# Substitutions in a nanobody facing a basic loop of a lactoylglutathione lyase-related protein

The most distinctive feature of this site is an arginine in an exposed loop, flanked by a lysine and followed closely by a second arginine. The target is a putative enzyme related to lactoylglutathione lyase, from Actinomycetes; the sequence may cover one domain of it. The binder is a nanobody. Structures and outcomes alike are computed here; none is measured.

Target sequence: MSEWQNGIGWFEIGTDDVGSTEAFYGSVFGWQFSAQGPYREVTTPARKSIRGGVFPTEGHAPNYATFYIVVADVPGTCAAAVAAGGKVLAPPTDGPDGLVFAHLSDPTGNHIAVYSPQTGKDV

Starting nanobody, the first baseline: QVQLVESGGGLVQSGDSLRLSCTASGRGFSKLILGWYRQAPGKRRELVADIGPLDATEYADSVKGRFTISRDNTKDTVYLQMNSLKPEDTAVYYCNAVDNKYASDYWGKGTQVTVSS

Numbering is sequential along each chain. The loop arginine is target Arg47, with Lys48 beside it and Arg51 nearby. In the starting model, binder Asp50 and Glu58 (CDR2) both form salt bridges with Arg47. Binder Leu54 lies against target Gln32, Thr43, Thr44 and Pro45, while CDR3 covers a second patch that includes target Trp4, Trp10, Glu41 and Asp97. Each mutant below is built on the baseline of the moment and compared with it.

## 1. K101L

The substitution K101L falls in CDR3. Lys101 rests against target Trp10 and Glu41 and forms salt bridges with Glu41 and Asp97. Against the baseline, the K101L mutant is predicted to lose on affinity, so the baseline stands. The model does not place Leu101 reliably. A likely reason is charge: leucine cannot pair with the two acidic residues.

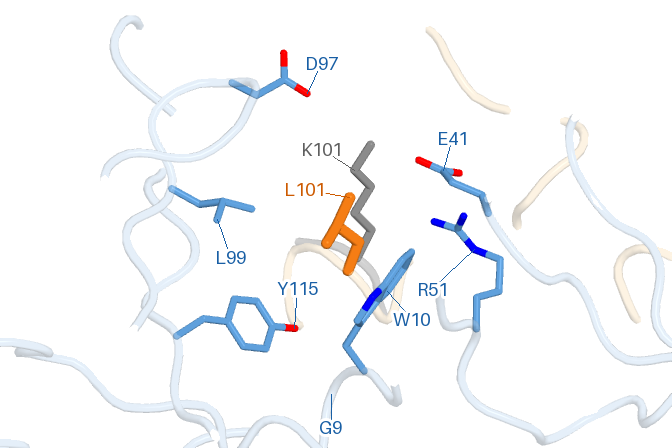
K101L, with the old side chain in gray, the new one in orange and target residues including Trp10, Glu41 and Asp97 in blue. Throughout, dashed lines are the polar contacts of just the one model drawn; a bond that most other predictions lack is treated as absent in the text.

## 2. S104V

S104V is also in CDR3, where Ser104 makes only slight contact with target Trp4. Binding-wise, the S104V mutant is predicted to be essentially unchanged, and the baseline is kept. Val104 touches Trp4 just as lightly. With so little contact before or after, a small change of polarity probably has little to act on.

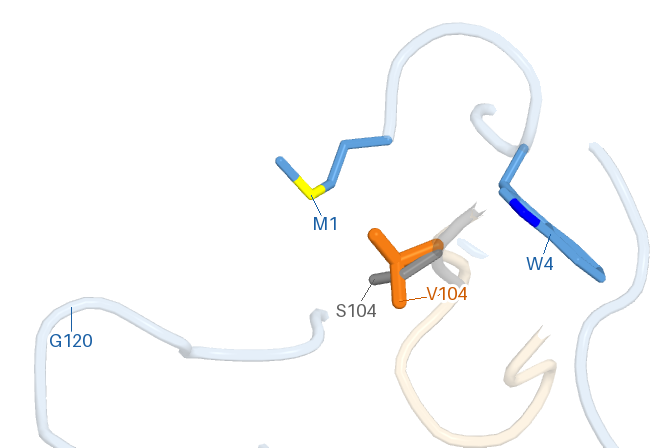
S104V, drawn with target Met1, Trp4 and Gly120.

## 3. T57N, D99S and D105H

This mutant combines T57N in CDR2 with D99S and D105H in CDR3. Thr57 grazes target Arg47, and Asp99 forms a salt bridge with Arg51. Asp105 hydrogen-bonds to Trp4 but sits near Glu3, which carries the same charge. The combined change is predicted to hurt binding, and none of it is carried forward. No new contact can be read with confidence. Loss of the Asp99 charge opposite Arg51 may contribute, but the three effects cannot be separated.

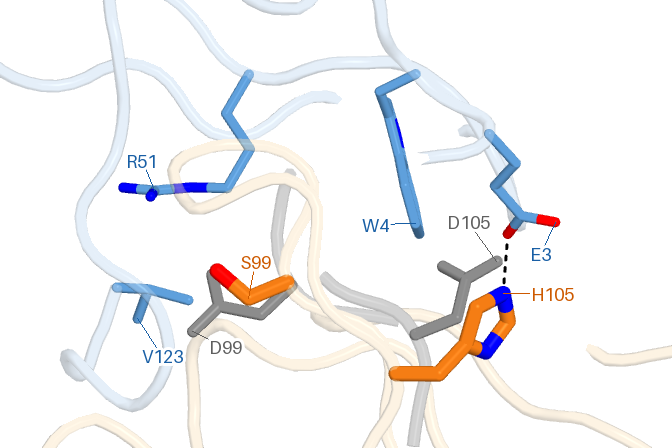
D99S and D105H, drawn with target Glu3, Trp4, Arg51 and Val123.

## 4. Y102S

Y102S replaces a CDR3 tyrosine that hydrogen-bonds to target Asp97 and lies against Asp97 and Leu99. Predicted binding strength for the Y102S mutant seems level with the baseline, which stays in place. Ser102 keeps only a faint contact, with Pro117, and binder Lys31 now sits near the like-charged Arg51. The contacts alone would suggest a loss, so they do not explain this result.

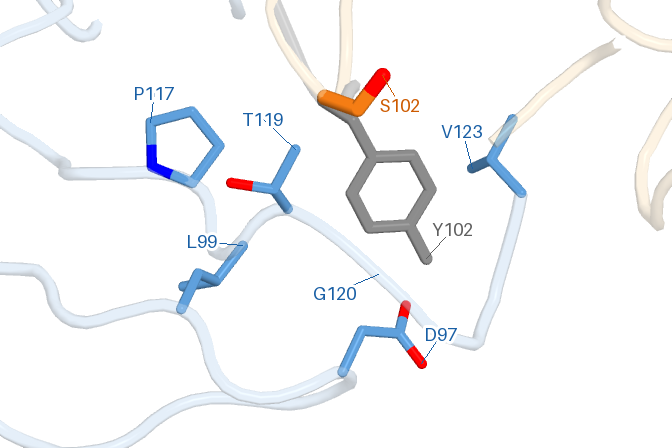
Y102S, drawn with target residues including Asp97, Leu99 and Pro117.

## 5. K101W

K101W returns to the CDR3 lysine that rests against target Trp10 and pairs with Glu41 and Asp97. For K101W, predicted binding to the target is lower, and the baseline remains. Trp101 has no dependable placement in the model. As with leucine here, the likely cost is the lost positive charge; a large aromatic ring does not make up for it.

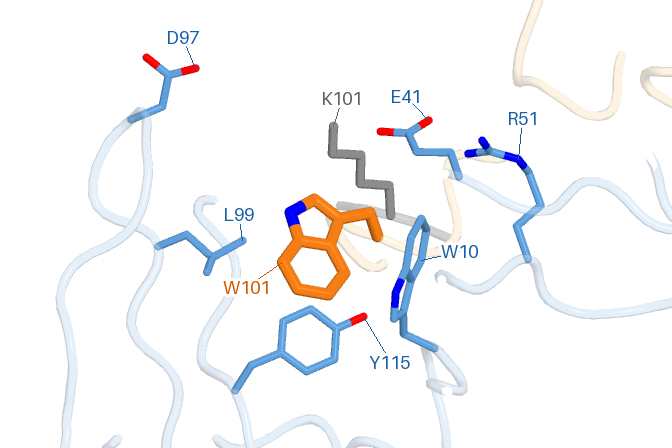
K101W, drawn with target residues including Trp10, Glu41 and Asp97.

## 6. I33Y

I33Y lies in CDR1, where Ile33 only brushes target Arg47 and Ser49. Against the baseline, the I33Y mutant is predicted to win on affinity and becomes the new baseline. Tyr33 lies against Arg47, Ser49 and Arg51, and its side chain hydrogen-bonds to the backbone of Ser49. The gain comes even though binder Asp99 loses its salt bridge with Arg51 and Lys31 sits near that same arginine. Tyrosine probably suits the spot because it offers both an aromatic surface and a polar group.

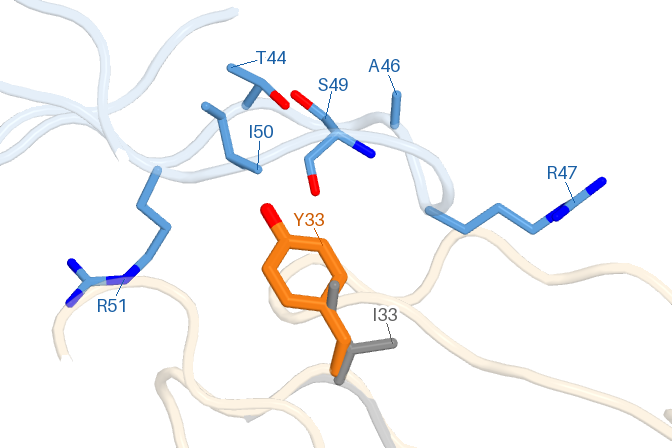
I33Y, drawn with target residues including Arg47, Ser49 and Arg51.

## 7. P53L, T57N and D105K

This mutant joins P53L and T57N in CDR2 to D105K in CDR3. Pro53 lies against target Thr43, and Thr57 grazes Arg47. Asp105 hydrogen-bonds to Trp4 while sitting near the like-charged Glu3. Binding-wise, the triple mutant is predicted to be improved, and all three substitutions enter the baseline. Leu53 reaches Arg51 as well as Thr43, Asn57 still only grazes Arg47, and Lys105 forms a salt bridge with Glu3 while resting against Trp4. Binder Asp50 gains a salt bridge with Lys48, whereas Glu58 loses its own with Arg47 and Lys48. Turning a charge clash at Glu3 into an attraction is a plausible contribution, though no single substitution can be credited.

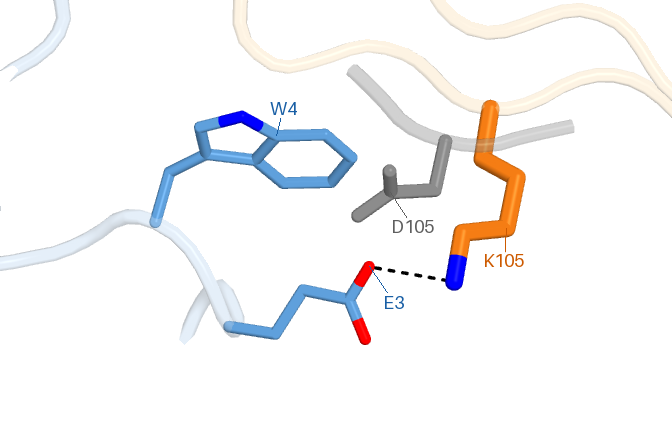
D105K, drawn with target Glu3 and Trp4.

## 8. G52A

G52A adds one methyl group in CDR2, where Gly52 lightly touches target Ala46 and Arg47. The G52A change is predicted to hurt binding badly, and the baseline stands. Ala52 presses on Arg47, and binder Glu58 regains a salt bridge with it, but Tyr33 loses its packing against Arg47, Lys48 and Ser49. Even this small side chain may be too bulky here.

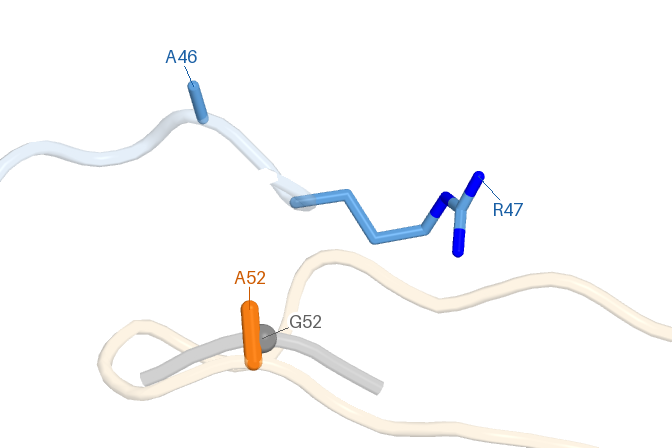
G52A, drawn with target Ala46 and Arg47.

## 9. D55G

D55G also alters CDR2, at an aspartate with no lasting contact to the target. Predicted binding strength for the D55G mutant seems higher than for the baseline, and Gly55 is carried forward. The glycine makes no lasting contact either, so the contacts do not explain the gain.

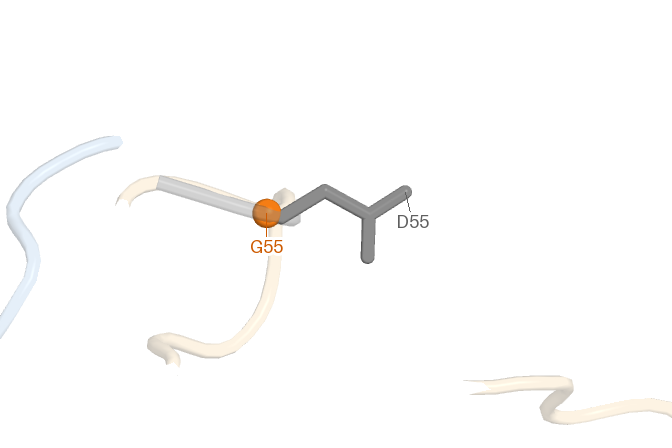
D55G, a position with no target residue close enough to be drawn.

## 10. G52R

G52R puts a long, charged side chain at the CDR2 glycine beside target Ala46 and Arg47. For G52R, predicted binding to the target is far lower, and the baseline is retained. The model offers no trustworthy position for Arg52. Size is again the likely problem, and a positive charge near Arg47 could add to it.

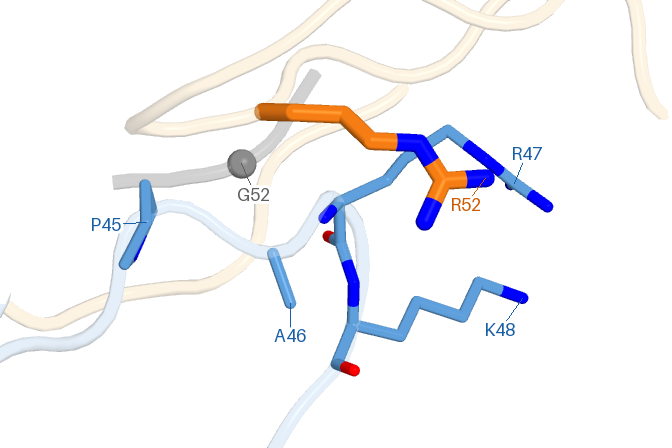
G52R, laid onto the earlier design's pose, with target Pro45, Ala46, Arg47 and Lys48.

## 11. Y33W, E58L and S104D

This mutant combines Y33W in CDR1, E58L in CDR2 and S104D in CDR3. Tyr33 lies against target Arg47, Lys48 and Ser49 and hydrogen-bonds to the backbone of Ser49. Glu58 rests against Arg47, and Ser104 faintly touches Trp4 and Asp122. Against the baseline, the triple mutant is predicted to lose heavily on affinity and is not kept. No new contacts can be trusted. S104D places a negative charge near Asp122, which may hurt, but the shares of the three substitutions remain unknown.

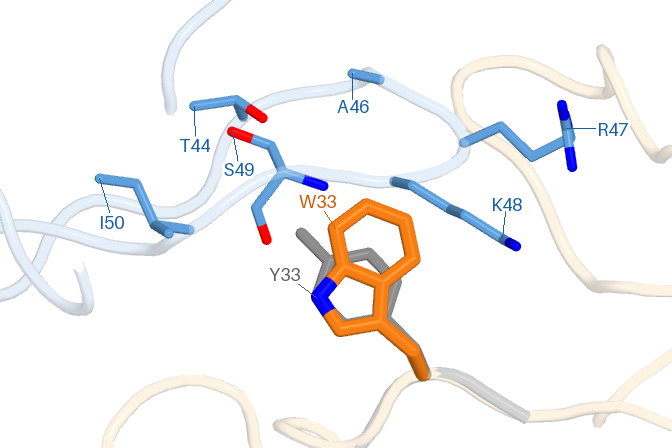
Y33W, laid onto the earlier design's pose, with target residues including Arg47, Lys48 and Ser49.

## 12. N57E

N57E changes the CDR2 asparagine that grazes target Arg47. Binding-wise, the N57E mutant is predicted to be impaired, so Asn57 stays. Glu57 touches Arg47 no more closely, while neighboring Glu58 regains a salt bridge with it. An added acid near an arginine might be expected to help, and the contacts do not show why it does not.

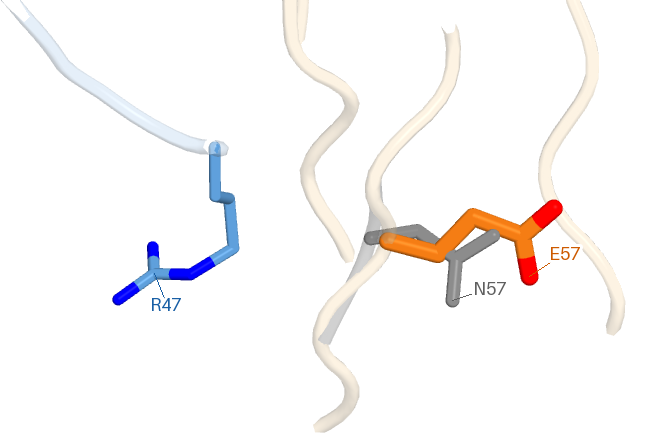
N57E, drawn with target Arg47.

## 13. A56K

A56K substitutes the CDR2 alanine that rests against target Arg47. The A56K change is predicted to hurt binding, and the baseline keeps Ala56. Lys56 still lies against Arg47, so contact is not lost. Repulsion between the two positive charges is the likely cost.

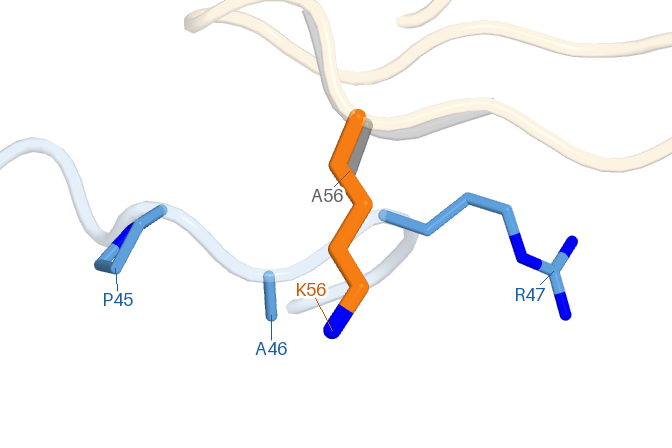
A56K, drawn with target Pro45, Ala46 and Arg47.

## 14. A56I, N100Y and A103V

This mutant pairs A56I in CDR2 with N100Y and A103V in CDR3. Ala56 rests against target Arg47, and Ala103 against Trp4. Asn100 hydrogen-bonds to Trp4 and, through its side chain, to the backbone of Ser49. Predicted binding strength for the triple mutant seems far lower than for the baseline, which stands. The new side chains have no reliable placement. All three are bulkier than those they replace, so crowding is possible, but the blame cannot be divided.

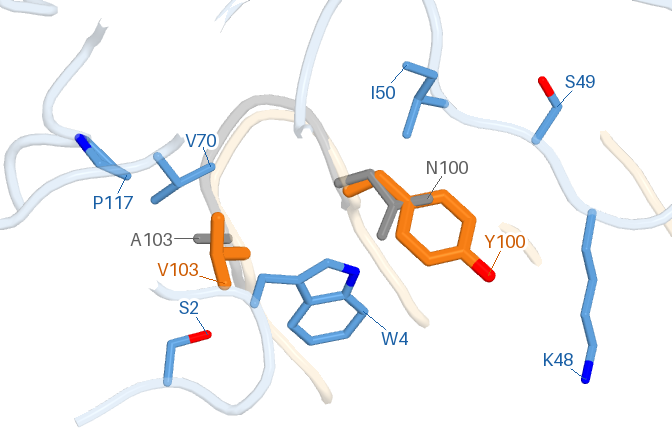
N100Y and A103V, drawn with target residues including Trp4, Ser49 and Pro117.

## 15. Y33R

Y33R replaces the CDR1 tyrosine that lies against target Arg47, Lys48 and Ser49 and hydrogen-bonds to the backbone of Ser49. For Y33R, predicted binding to the target is far lower, and Tyr33 is kept. Arg33 touches only Arg47. Binder Glu58 and Asp99 gain salt bridges with Arg47 and Arg51, but Asp50 loses its own with Lys48, and Asn100 loses its hydrogen bond to Ser49. A positive charge probably fits poorly beside this basic loop.

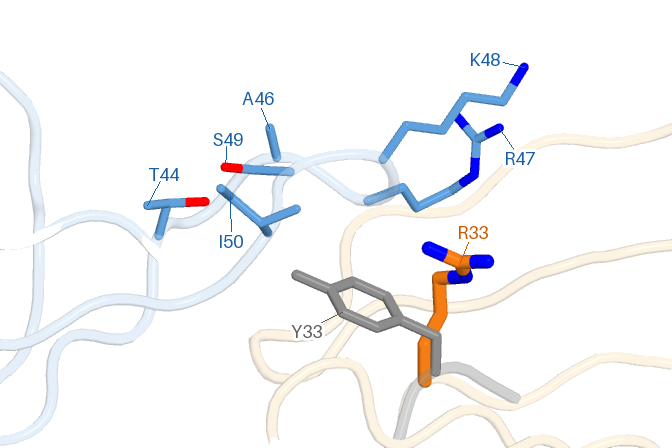
Y33R, drawn with target residues including Arg47, Lys48 and Ser49.

## 16. L53I, L54G and A56I

This mutant makes three CDR2 substitutions: L53I, L54G and A56I. Leu53 lies against target Thr43 and Arg51, Leu54 against Gln32, Thr43, Thr44 and Pro45, and Ala56 against Arg47. Against the baseline, the triple mutant is predicted to lose heavily on affinity, and none of it is adopted. The new residues cannot be placed with confidence. L54G removes a whole hydrophobic side chain, a plausible source of loss, but the substitutions are not tested apart.

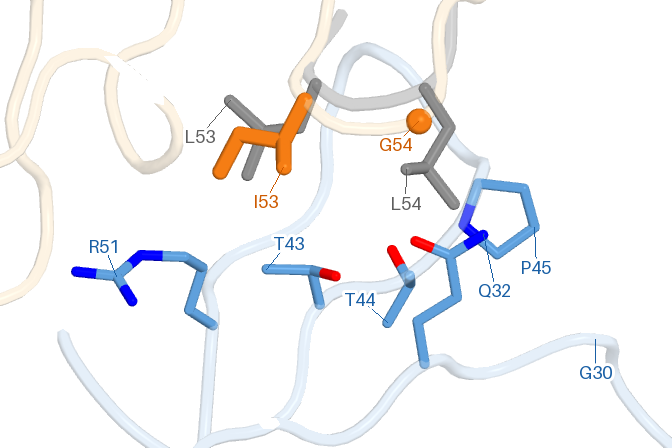
L53I and L54G, drawn with target residues including Gln32, Thr43, Pro45 and Arg51.

## Final design and what the target wants

The last baseline is the overall best, predicted to bind far better than the start. It carries I33Y, P53L, D55G, T57N and D105K.

Final nanobody sequence: QVQLVESGGGLVQSGDSLRLSCTASGRGFSKLYLGWYRQAPGKRRELVADIGLLGANEYADSVKGRFTISRDNTKDTVYLQMNSLKPEDTAVYYCNAVDNKYASKYWGKGTQVTVSS

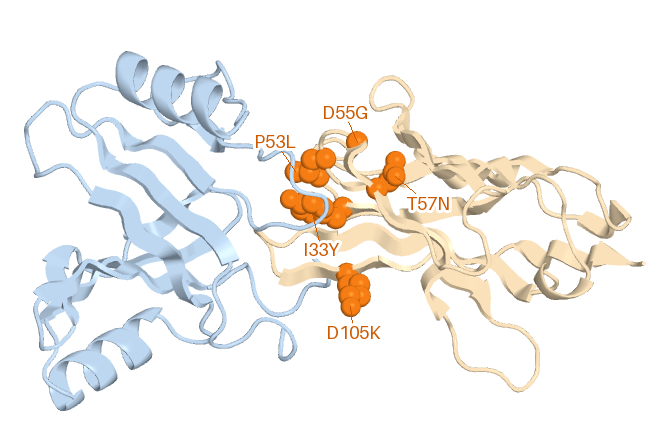
The whole final complex, with the target in pale blue, the binder in pale orange and the side chains that differ from the start as orange spheres.

Around target Arg47, Lys48 and Ser49, the predictions favor an aromatic, polar side chain at binder position 33: tyrosine beats isoleucine and arginine, while tryptophan is seen only in a losing combination. Asp50 supplies the negative charge, bridging Arg47 and Lys48 in the final model. More salt bridges are not a reliable guide, since Glu58 regains one in several weaker mutants.

Position 52 favors glycine, with alanine and arginine both far worse. Glycine is also preferred to aspartate at 55, for reasons the contacts leave open. Position 56 favors small, uncharged alanine over lysine; isoleucine appears only in losing combinations. At 57, glutamate is worse than asparagine, but asparagine's advantage over threonine is unproven. Leu53 and Leu54 offer hydrophobic contact near Thr43, though their separate value is untested.

In CDR3, position 101 calls for a positive charge facing Glu41, as neither leucine nor tryptophan replaces lysine. Lys105 suits Glu3, with the caution that it arrived alongside two other substitutions. Asn100 and Ala103 are best left alone until tested singly. Positions 102 and 104 look more tolerant, judging by Y102S and S104V in the starting background. Overall, the predictions advise against adding positive charge beside the basic loop, bulk at position 52, or the loss of Lys101.